Antibody Fv design against thioredoxin domain-containing protein 17

The target was thioredoxin domain-containing protein 17 from Cyclophyllidea, possibly a single domain of it: MPAKQIYVRSHKEIEEKLEEIFASNGGQKVILLLEGSTDMTGESWNKACQEVETLLEPLLNSASEKTVFLMAEVGNEEAWRDEANFFKKHAIYKLTAIPTLFSFTGPESVAKRLDGPACLDKDALTEFFK

The starting Fv was: VH: QVQLQESGPGLVKPSETLSLTCTVSGGDINGLFWFWTWIRQSPGKGLEWIGHIRVIERTAYNPSLKSRLTISIDTSKTQFSLKLSSVTAADTAIYYCVRAGYSASNTIWGQGTMVTVSS VL: DIQMTQSPSSLSASVGDRVTITCQASQDISNYFNWYQQKPGKAPKLLIYDASKLQTGVPSRFSGSGSGTDFTFTISSLQPEDIATYFCQHNLYYRMAFGGGTKVEIK

Computed backbone of the complex, before any changes:
């Protein structure tokens, strides 16, 4: 069975979902992708975000059903360029690049992360999902 | 196997709204990385991408159609749909629904349905 | 908006001939580029993806090459069942555009 895939619409939903998953004590692995939004014109403002989704699909399809994959958007290009962006300022995320992947061991505990270009390294991604 | 089937009226009058539904069977519609796509082919012409929707309700539309176009998805019915308003004879085409993935190797095409715009 | 210019629009060749079709993108699309075959009354069928990768079940006489803006499709030895229209297509930025097609016929 492939990994469960969930779109989360806000940082509050990320927190709620993490609390729900870890409270269940089901032995699940939780991976979060933070990336930029695509726009209505079809132009990618962040090509790396498209590339990472291409690389992730086979990994999610081969991961066990105990893997929960969360995807959230940090905003469009204007929102990302804002230095006050929530995900740039937040103590857990502290984003400097997108895409960024996180592996959680608890609702506020990050075990692993891959930032920006590292997300496009197929060997690093494969190791990240172990 | 995942299969896609278009349905809707084969004849639409000028100035009215063309409305099609694609029913997805043999799998679910909930993967985050699928692009639920409409493509049309005019008689004697090549293929034209209309647009797509993802389950996160993000859309992308062909700029030439954008002002008349709505694509929507209903995950509870495993369906996605196309509405194209104010149609003319230029909108007469075979309409395909397509599940596109990040790799074209994962693409699944519907059978196509002919829609004629005529009085 | 990325435009795909495909040539020729039609060609005639004999069984066993080498057939070449070209496609040019209006901007760099890397390898987000595919080739399709369409027979009358059927939906397009993917032959080549990511510019050069052969789809499962497609005969090895079909091949593709190129990257960036210039792409080539080749049938090394044309067979009677290869009568079809062939389309190039890009899929960069989760969008699509298709070339105008090349109708291939047997002499």
């Amino acid at each position: 069975m492939p990994a469960k895939q969930i779109y989360v619409r806000s940082h509050k939903e990320i927190e709620e979902k993490l609390e729900e998953i870890f409270a269940s004590n089901g032995g699940q692995k939780v991976i979060l992708l933070l990336e930029g939004s695509t726009d209505m014109t079809g132009e990618s403002w962040n090509k790396a975000c498209q590339e990472v989704e291409t690389l992730l699909e086979p990994l999610l399809n081969s991961a066990s059903e105990k893997t929960v994959f969360l995807m959230a958007e940090v905003g469009n290009e204007e929102a990302w360029r804002d230095e006050a962006n929530f995900f740039k300022k937040h103590a857990i995320y502290k984003l400097t690049a997108i895409p960024t992947l996180f592996s959680f061991t608890g609702p506020e505990s990050v075990a692993k992360r891959l930032d920006g270009p590292a997300c496009l390294d197929k060997d690093a991604l494969t190791e990240f999902f172990k | 196997q995942v299969q896609l089937q278009e349905s809707g009226p084969g004849l639409v009058k000028p100035s009215e709204t063309l409305s099609l539904t694609c029913t997805v069977s043999g799998g679910d519609i909930n993967g985050l990385f699928w692009f639920w796509t409409w493509i049309r082919q005019s008689p004697g012409k090549g293929l034209e991408w209309i647009g797509h929707i993802r389950v996160i309700e993000r859309t992308a539309y062909n700029p030439s159609l954008k002002s008349r176009l709505t694509i929507s998805i209903d995950t509870s019915k495993t369906q996605f749909s196309l509405k194209l308003s104010s149609v003319t004879a230029a909108d007469t085409a075979i309409y395909y629904c397509v599940r596109a993935g990040y790799s074209a190797s994962n693409t699944i095409w519907g059978q196509g349905t002919m829609v004629t715009v005529s009085s | 908006d990325i435009q795909m210019t495909q040539s020729p629009s039609s060609l005639s060749a004999s069984v066993g001939d080498r057939v070449t079709i070209t496609c040019q993108a209006s901007q760099d699309i890397s390898n987000y580029f595919n080739w399709y075959q369409q027979k009358p009354g059927k939906a397009p069928k993917l032959l080549i993806y990511d510019a050069s990768k052969l789809q499962t079940g497609v005969p090895s006489r079909f091949s593709g090459s190129g990257s960036g803006t210039d792409f080539t499709f080749t049938i090394s030895s044309l067979q009677p069942e290869d009568i079809a229209t062939y389309f190039c297509q890009h899929n960069l930025y989760y969008r699509m555009a298709f070339g105008g097609g090349t109708k291939v016929e047997i002499k």

The site spanned a helical stretch (Q50 to N61), strand residues including Q5, Y7, F69, M71 and E73, and a loop (G36 to E43). Target residues carry no prefix, H: and L: mark the antibody's heavy and light chains, and numbering is sequential along each chain. All structures and outcomes were computed, and none was confirmed by experiment.

The first candidate, H:F33W with H:Y102D, ranked far lower than the start and could not be placed reliably on the target. H:F33 had lain against E53, L56, E57, L60 and F69, while H:Y102 had hydrogen bonded to E53. Tryptophan may have been too large, or aspartate repelled by E53.

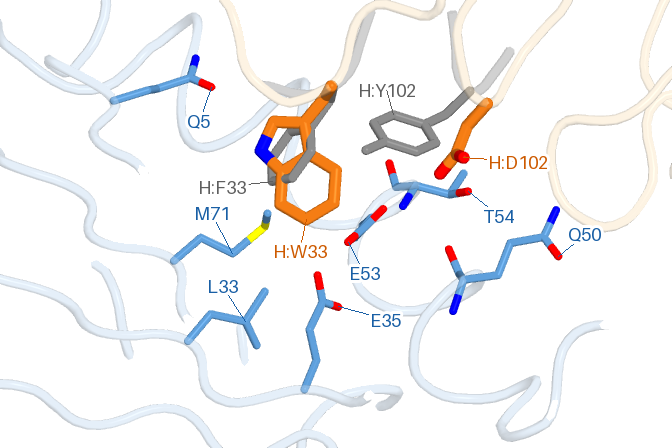
H:F33W and H:Y102D overlaid on the earlier pose near E53, T54 and M71, with old side chains gray, new ones orange and target residues blue. These views use one predicted model apiece and draw its polar contacts as dashes; the discussion ignores those that don't recur across predictions.

With H:L32G, H:R54S, L:L92F and L:Y94Q, predicted affinity fell steeply, again without a dependable pose. Glycine removed the side chain that had covered Q5, I6, Y7, F69 and M71, and serine could not replace the salt bridge from H:R54 to E53. L:Y94 had touched T38 and Q50, whereas L:L92 had been marginal. No one mutation could be blamed.

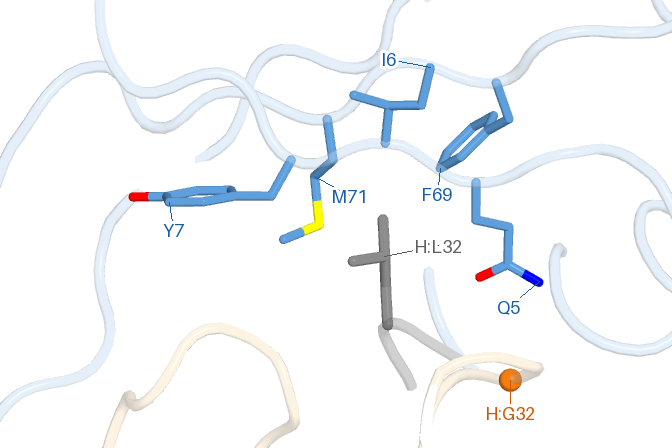
H:L32G overlaid on the earlier pose beside Y7, F69 and M71.

H:G101S ranked higher and became the running best. Glycine had made no lasting contact, but serine hydrogen bonded to E57, and L:Y93 also settled against Q50. A small hydroxyl donor probably suited the E57 carboxylate because it added a bond with little bulk.

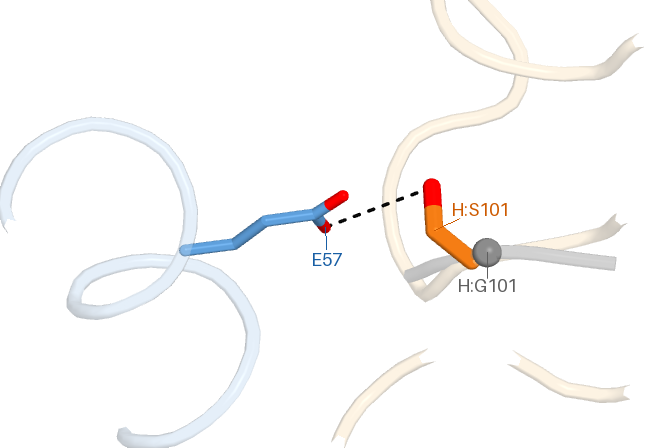
H:G101S beside E57.

H:F33Y left predicted affinity about level and was not kept. Tyrosine still touched E53, L60 and F69 but no longer L56, E57 or M71, and H:L32 lost M71 too. The position apparently tolerated a hydroxyl without benefiting from it.

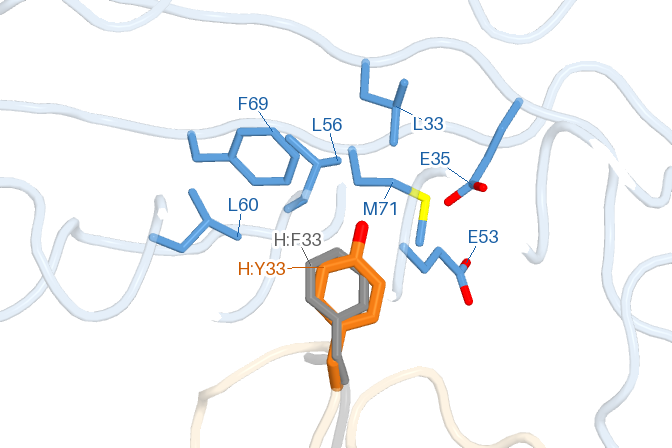
H:F33Y among E53, L56, L60 and F69.

Predicted affinity was lower for H:L32I, H:S101K and L:Y94W. Isoleucine kept the backbone hydrogen bond to Q5 but lost I6. Lysine exchanged the serine's hydrogen bond for a salt bridge to E57, and tryptophan left T38, G42 and E43 to lie on Q50 and E53. The new charge pair evidently did not make up for the other changes.

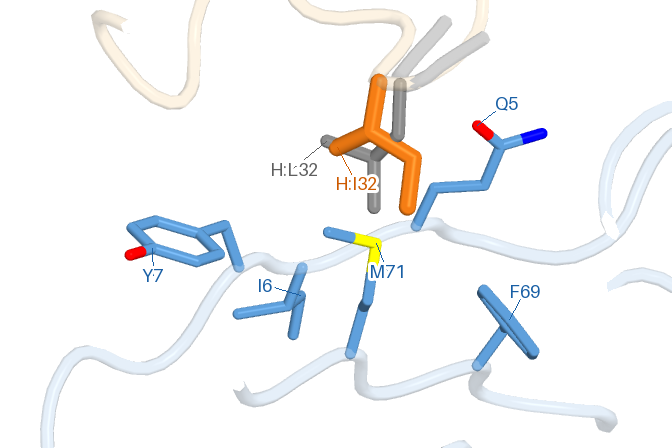
H:L32I beside I6, F69 and M71.

The candidate carrying H:L32D and H:N106D ranked far lower, and its pose was uncertain. H:N106 had only grazed E57, while H:L32 had rested on I6, F69 and M71. Both a carboxylate on that nonpolar patch and another near E57 would be expected to be costly.

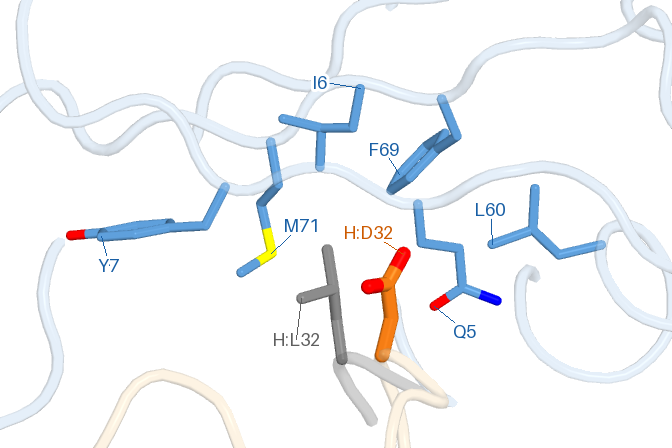
H:L32D overlaid on the earlier pose near I6, F69 and M71.

Combining H:F33Y, H:R54S, H:R58N and L:Y94H made predicted affinity fall sharply and left no trustworthy pose. The arginines had formed salt bridges, H:R54 to E53 and H:R58 to E73, and L:Y94 had lain along the target loop. Since H:F33Y alone was neutral, losing the positive charges was a plausible cause, though the histidine may have contributed.

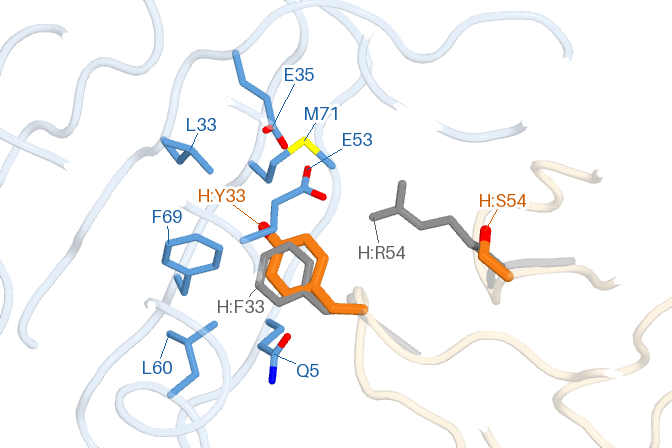
H:F33Y and H:R54S near E35, E53 and F69.

Predicted affinity rose with H:F35L and L:Y93K, and this candidate became the running best. Tyrosine had touched E43 and Q50, whereas lysine formed a salt bridge to E43, a good match for an acidic loop. H:35 had no stable target contact before or after, so an indirect effect there could not be excluded.

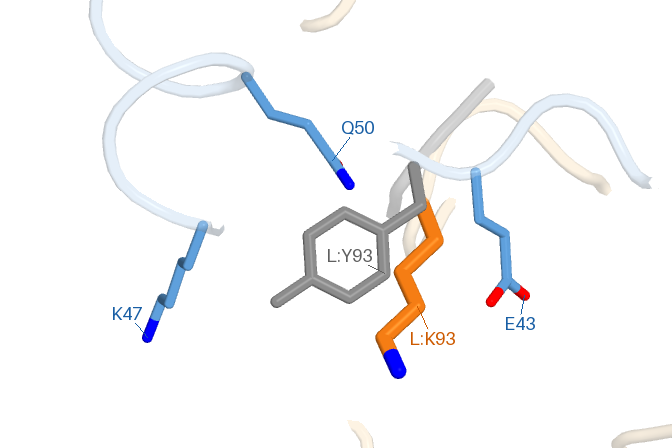
L:Y93K near E43, K47 and Q50.

H:R58S, L:Y94D and L:R95D together ranked much lower. H:58 lost its E73 salt bridge and Y7 hydrogen bond, and L:95 lost its bond to the T41 backbone. L:94 moved from Q50 and E53 to G42 and E43, bonding to the E43 backbone, and H:Y102 came away from T54. Replacing positive charge with negative probably worked against this glutamate-rich surface.

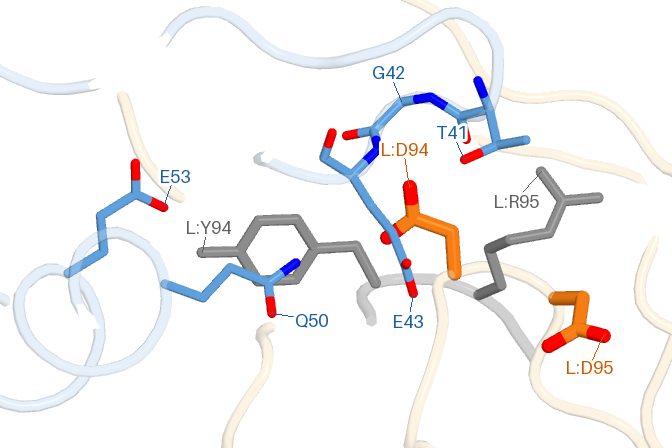
L:Y94D and L:R95D near T41, G42 and E43.

The next candidate, H:W34E with L:K93Y and L:Y94P, ranked higher and took over as the running best. The restored tyrosine gave up the E43 salt bridge but bonded to the T41 and G42 backbone and touched Q50. Proline lay against E43, dropping the old contacts with Q50 and E53, and H:34 lost its contact with E57. Elsewhere H:L32 reached Y7, H:R58 bonded to T38 and the H:Y102 backbone bonded to E57, while H:F33 left L56. Proline may have shaped CDR-L3 for a better fit, but its effect was not isolated.

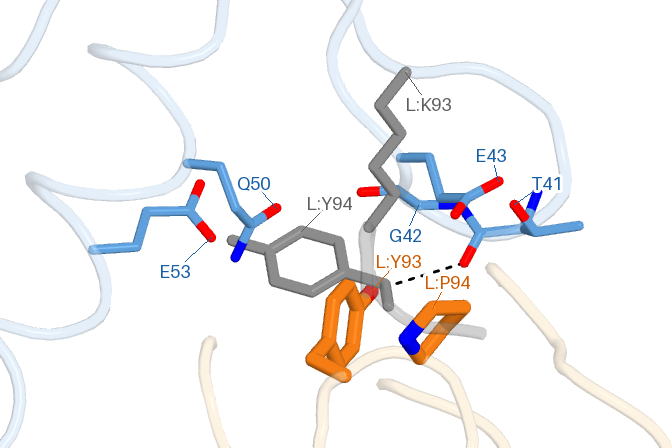
L:Y94P and L:K93Y beside T41, G42, E43 and Q50.

For H:G31Y, H:F33D, H:Y102E and H:S103T, predicted affinity was far lower and no convincing pose emerged. H:G31 had only brushed Q5, and H:S103 had bonded to E57 through its backbone. The likelier problem was replacing the aromatic rings that had lain on E53 and E57 with acids, which would give up packing and invite repulsion.

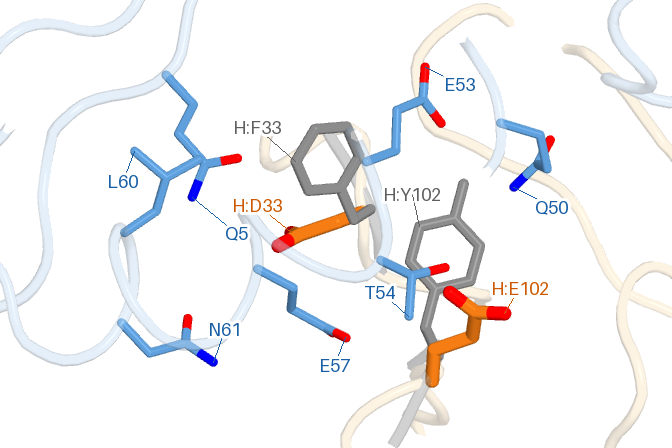
H:F33D and H:Y102E overlaid on the earlier pose near E53, E57 and L60.

H:T59G with H:S101W ranked far below the running best. The backbone pairing of H:59 shifted from M40 to G42, and tryptophan touched E57 without the serine's hydrogen bond. H:F33 and the H:Y102 backbone also lost their contacts with E57, and H:R58 its bond to T38. A bulky ring and a more flexible CDR-H2 may each have disturbed the fit.

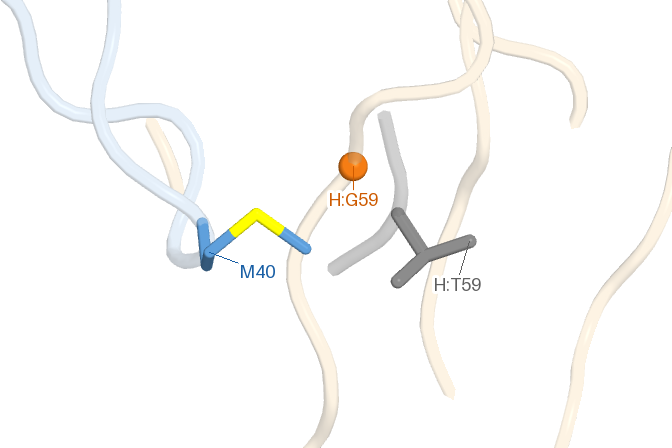
H:T59G beside M40.

Predicted affinity fell with H:R58Y, H:S103V and L:Y93H. Tyrosine reached E73 with a hydrogen bond in place of the salt bridge, but lacked the arginine's contacts with T38, D39, M40 and G42. Valine rested on T54 and E57 without the backbone bond, histidine kept only Q50, and H:F33 left E57. Weaker engagement of the target loop was one likely reason.

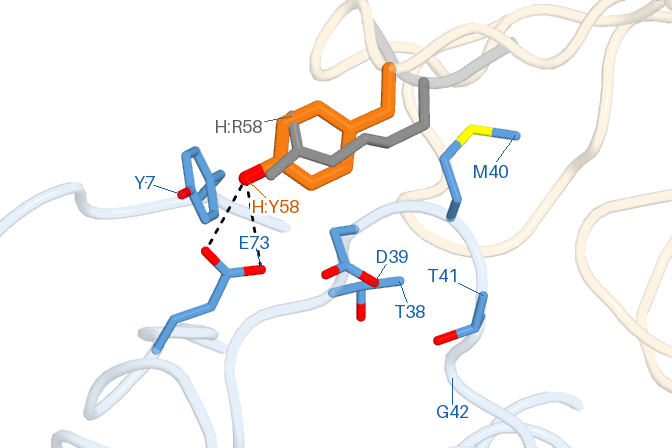
H:R58Y near T38, M40 and E73.

H:N30T, H:G31N, H:S103Q and H:S105E gave a candidate that ranked higher, and all were carried forward. Glutamine kept the backbone bond to E57 and extended along the helix to touch P58 and hydrogen bond to N61, which may explain the gain. The other mutated positions made little or no contact. H:R58 added a salt bridge to E35 and packing on T38, H:F33 traded M71 for Q5, and L:Y93 let go of G42.

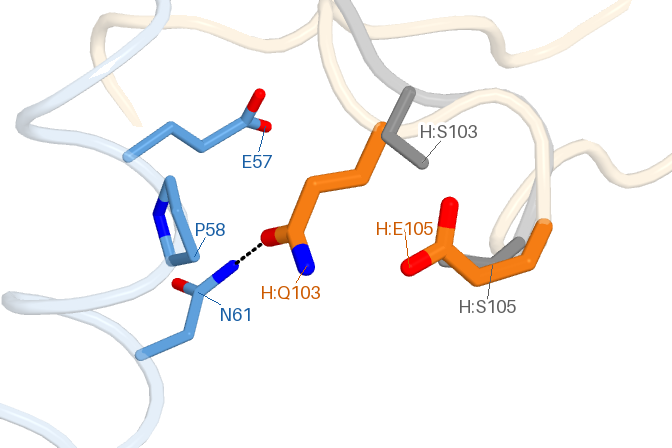
H:S103Q and H:S105E near E57, P58 and N61.

With H:R54P and H:I56N, predicted affinity was lower. Proline lost the E53 salt bridge, and asparagine kept Y7 but lost M71, which probably suited the nonpolar isoleucine better. H:R58 also stopped packing on T38. New contacts from H:Y61 to M40 and from H:F33 to M71 apparently did not compensate.

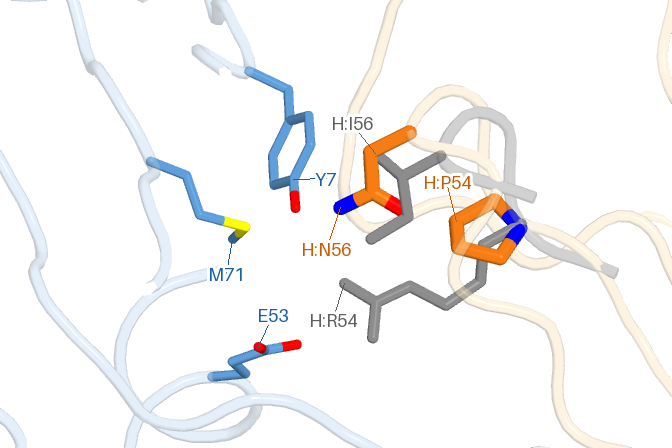
H:I56N and H:R54P near Y7, E53 and M71.

The best design overall carried H:N30T, H:G31N, H:W34E, H:F35L, H:G101S, H:S103Q, H:S105E and L:Y94P. It ranked far higher than the start, with a confidently predicted interface.

Its sequence was: VH: QVQLQESGPGLVKPSETLSLTCTVSGGDITNLFELWTWIRQSPGKGLEWIGHIRVIERTAYNPSLKSRLTISIDTSKTQFSLKLSSVTAADTAIYYCVRASYQAENTIWGQGTMVTVSS VL: DIQMTQSPSSLSASVGDRVTITCQASQDISNYFNWYQQKPGKAPKLLIYDASKLQTGVPSRFSGSGSGTDFTFTISSLQPEDIATYFCQHNLYPRMAFGGGTKVEIK

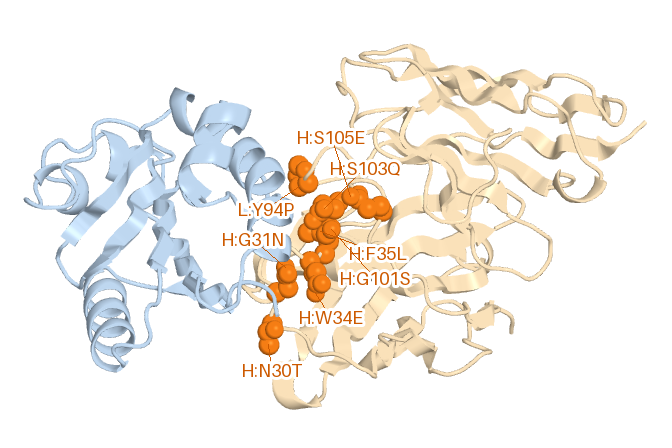
The final complex, with the target pale blue, the binder pale orange and side chains differing from the start as orange spheres.

The predictions favored nonpolar side chains over the target's Y7, L60, F69 and M71: leucine at H:32, isoleucine at H:56 and phenylalanine at H:33, where tyrosine was also tolerated. They favored arginines at H:54 and H:58 facing E35, E53 and E73. Along the helix, they favored a small donor at H:101 for E57, tyrosine at H:102 on E53 and T54, and glutamine at H:103 reaching N61. L:Y93 and L:P94 covered Q50, G42 and E43. The changes to avoid were acids at H:32, H:33 or H:102, large residues at H:101, and loss of either CDR-H2 arginine, although each was seen only alongside other mutations. Acids were acceptable at H:34 and H:105, where they made no lasting contact with the target.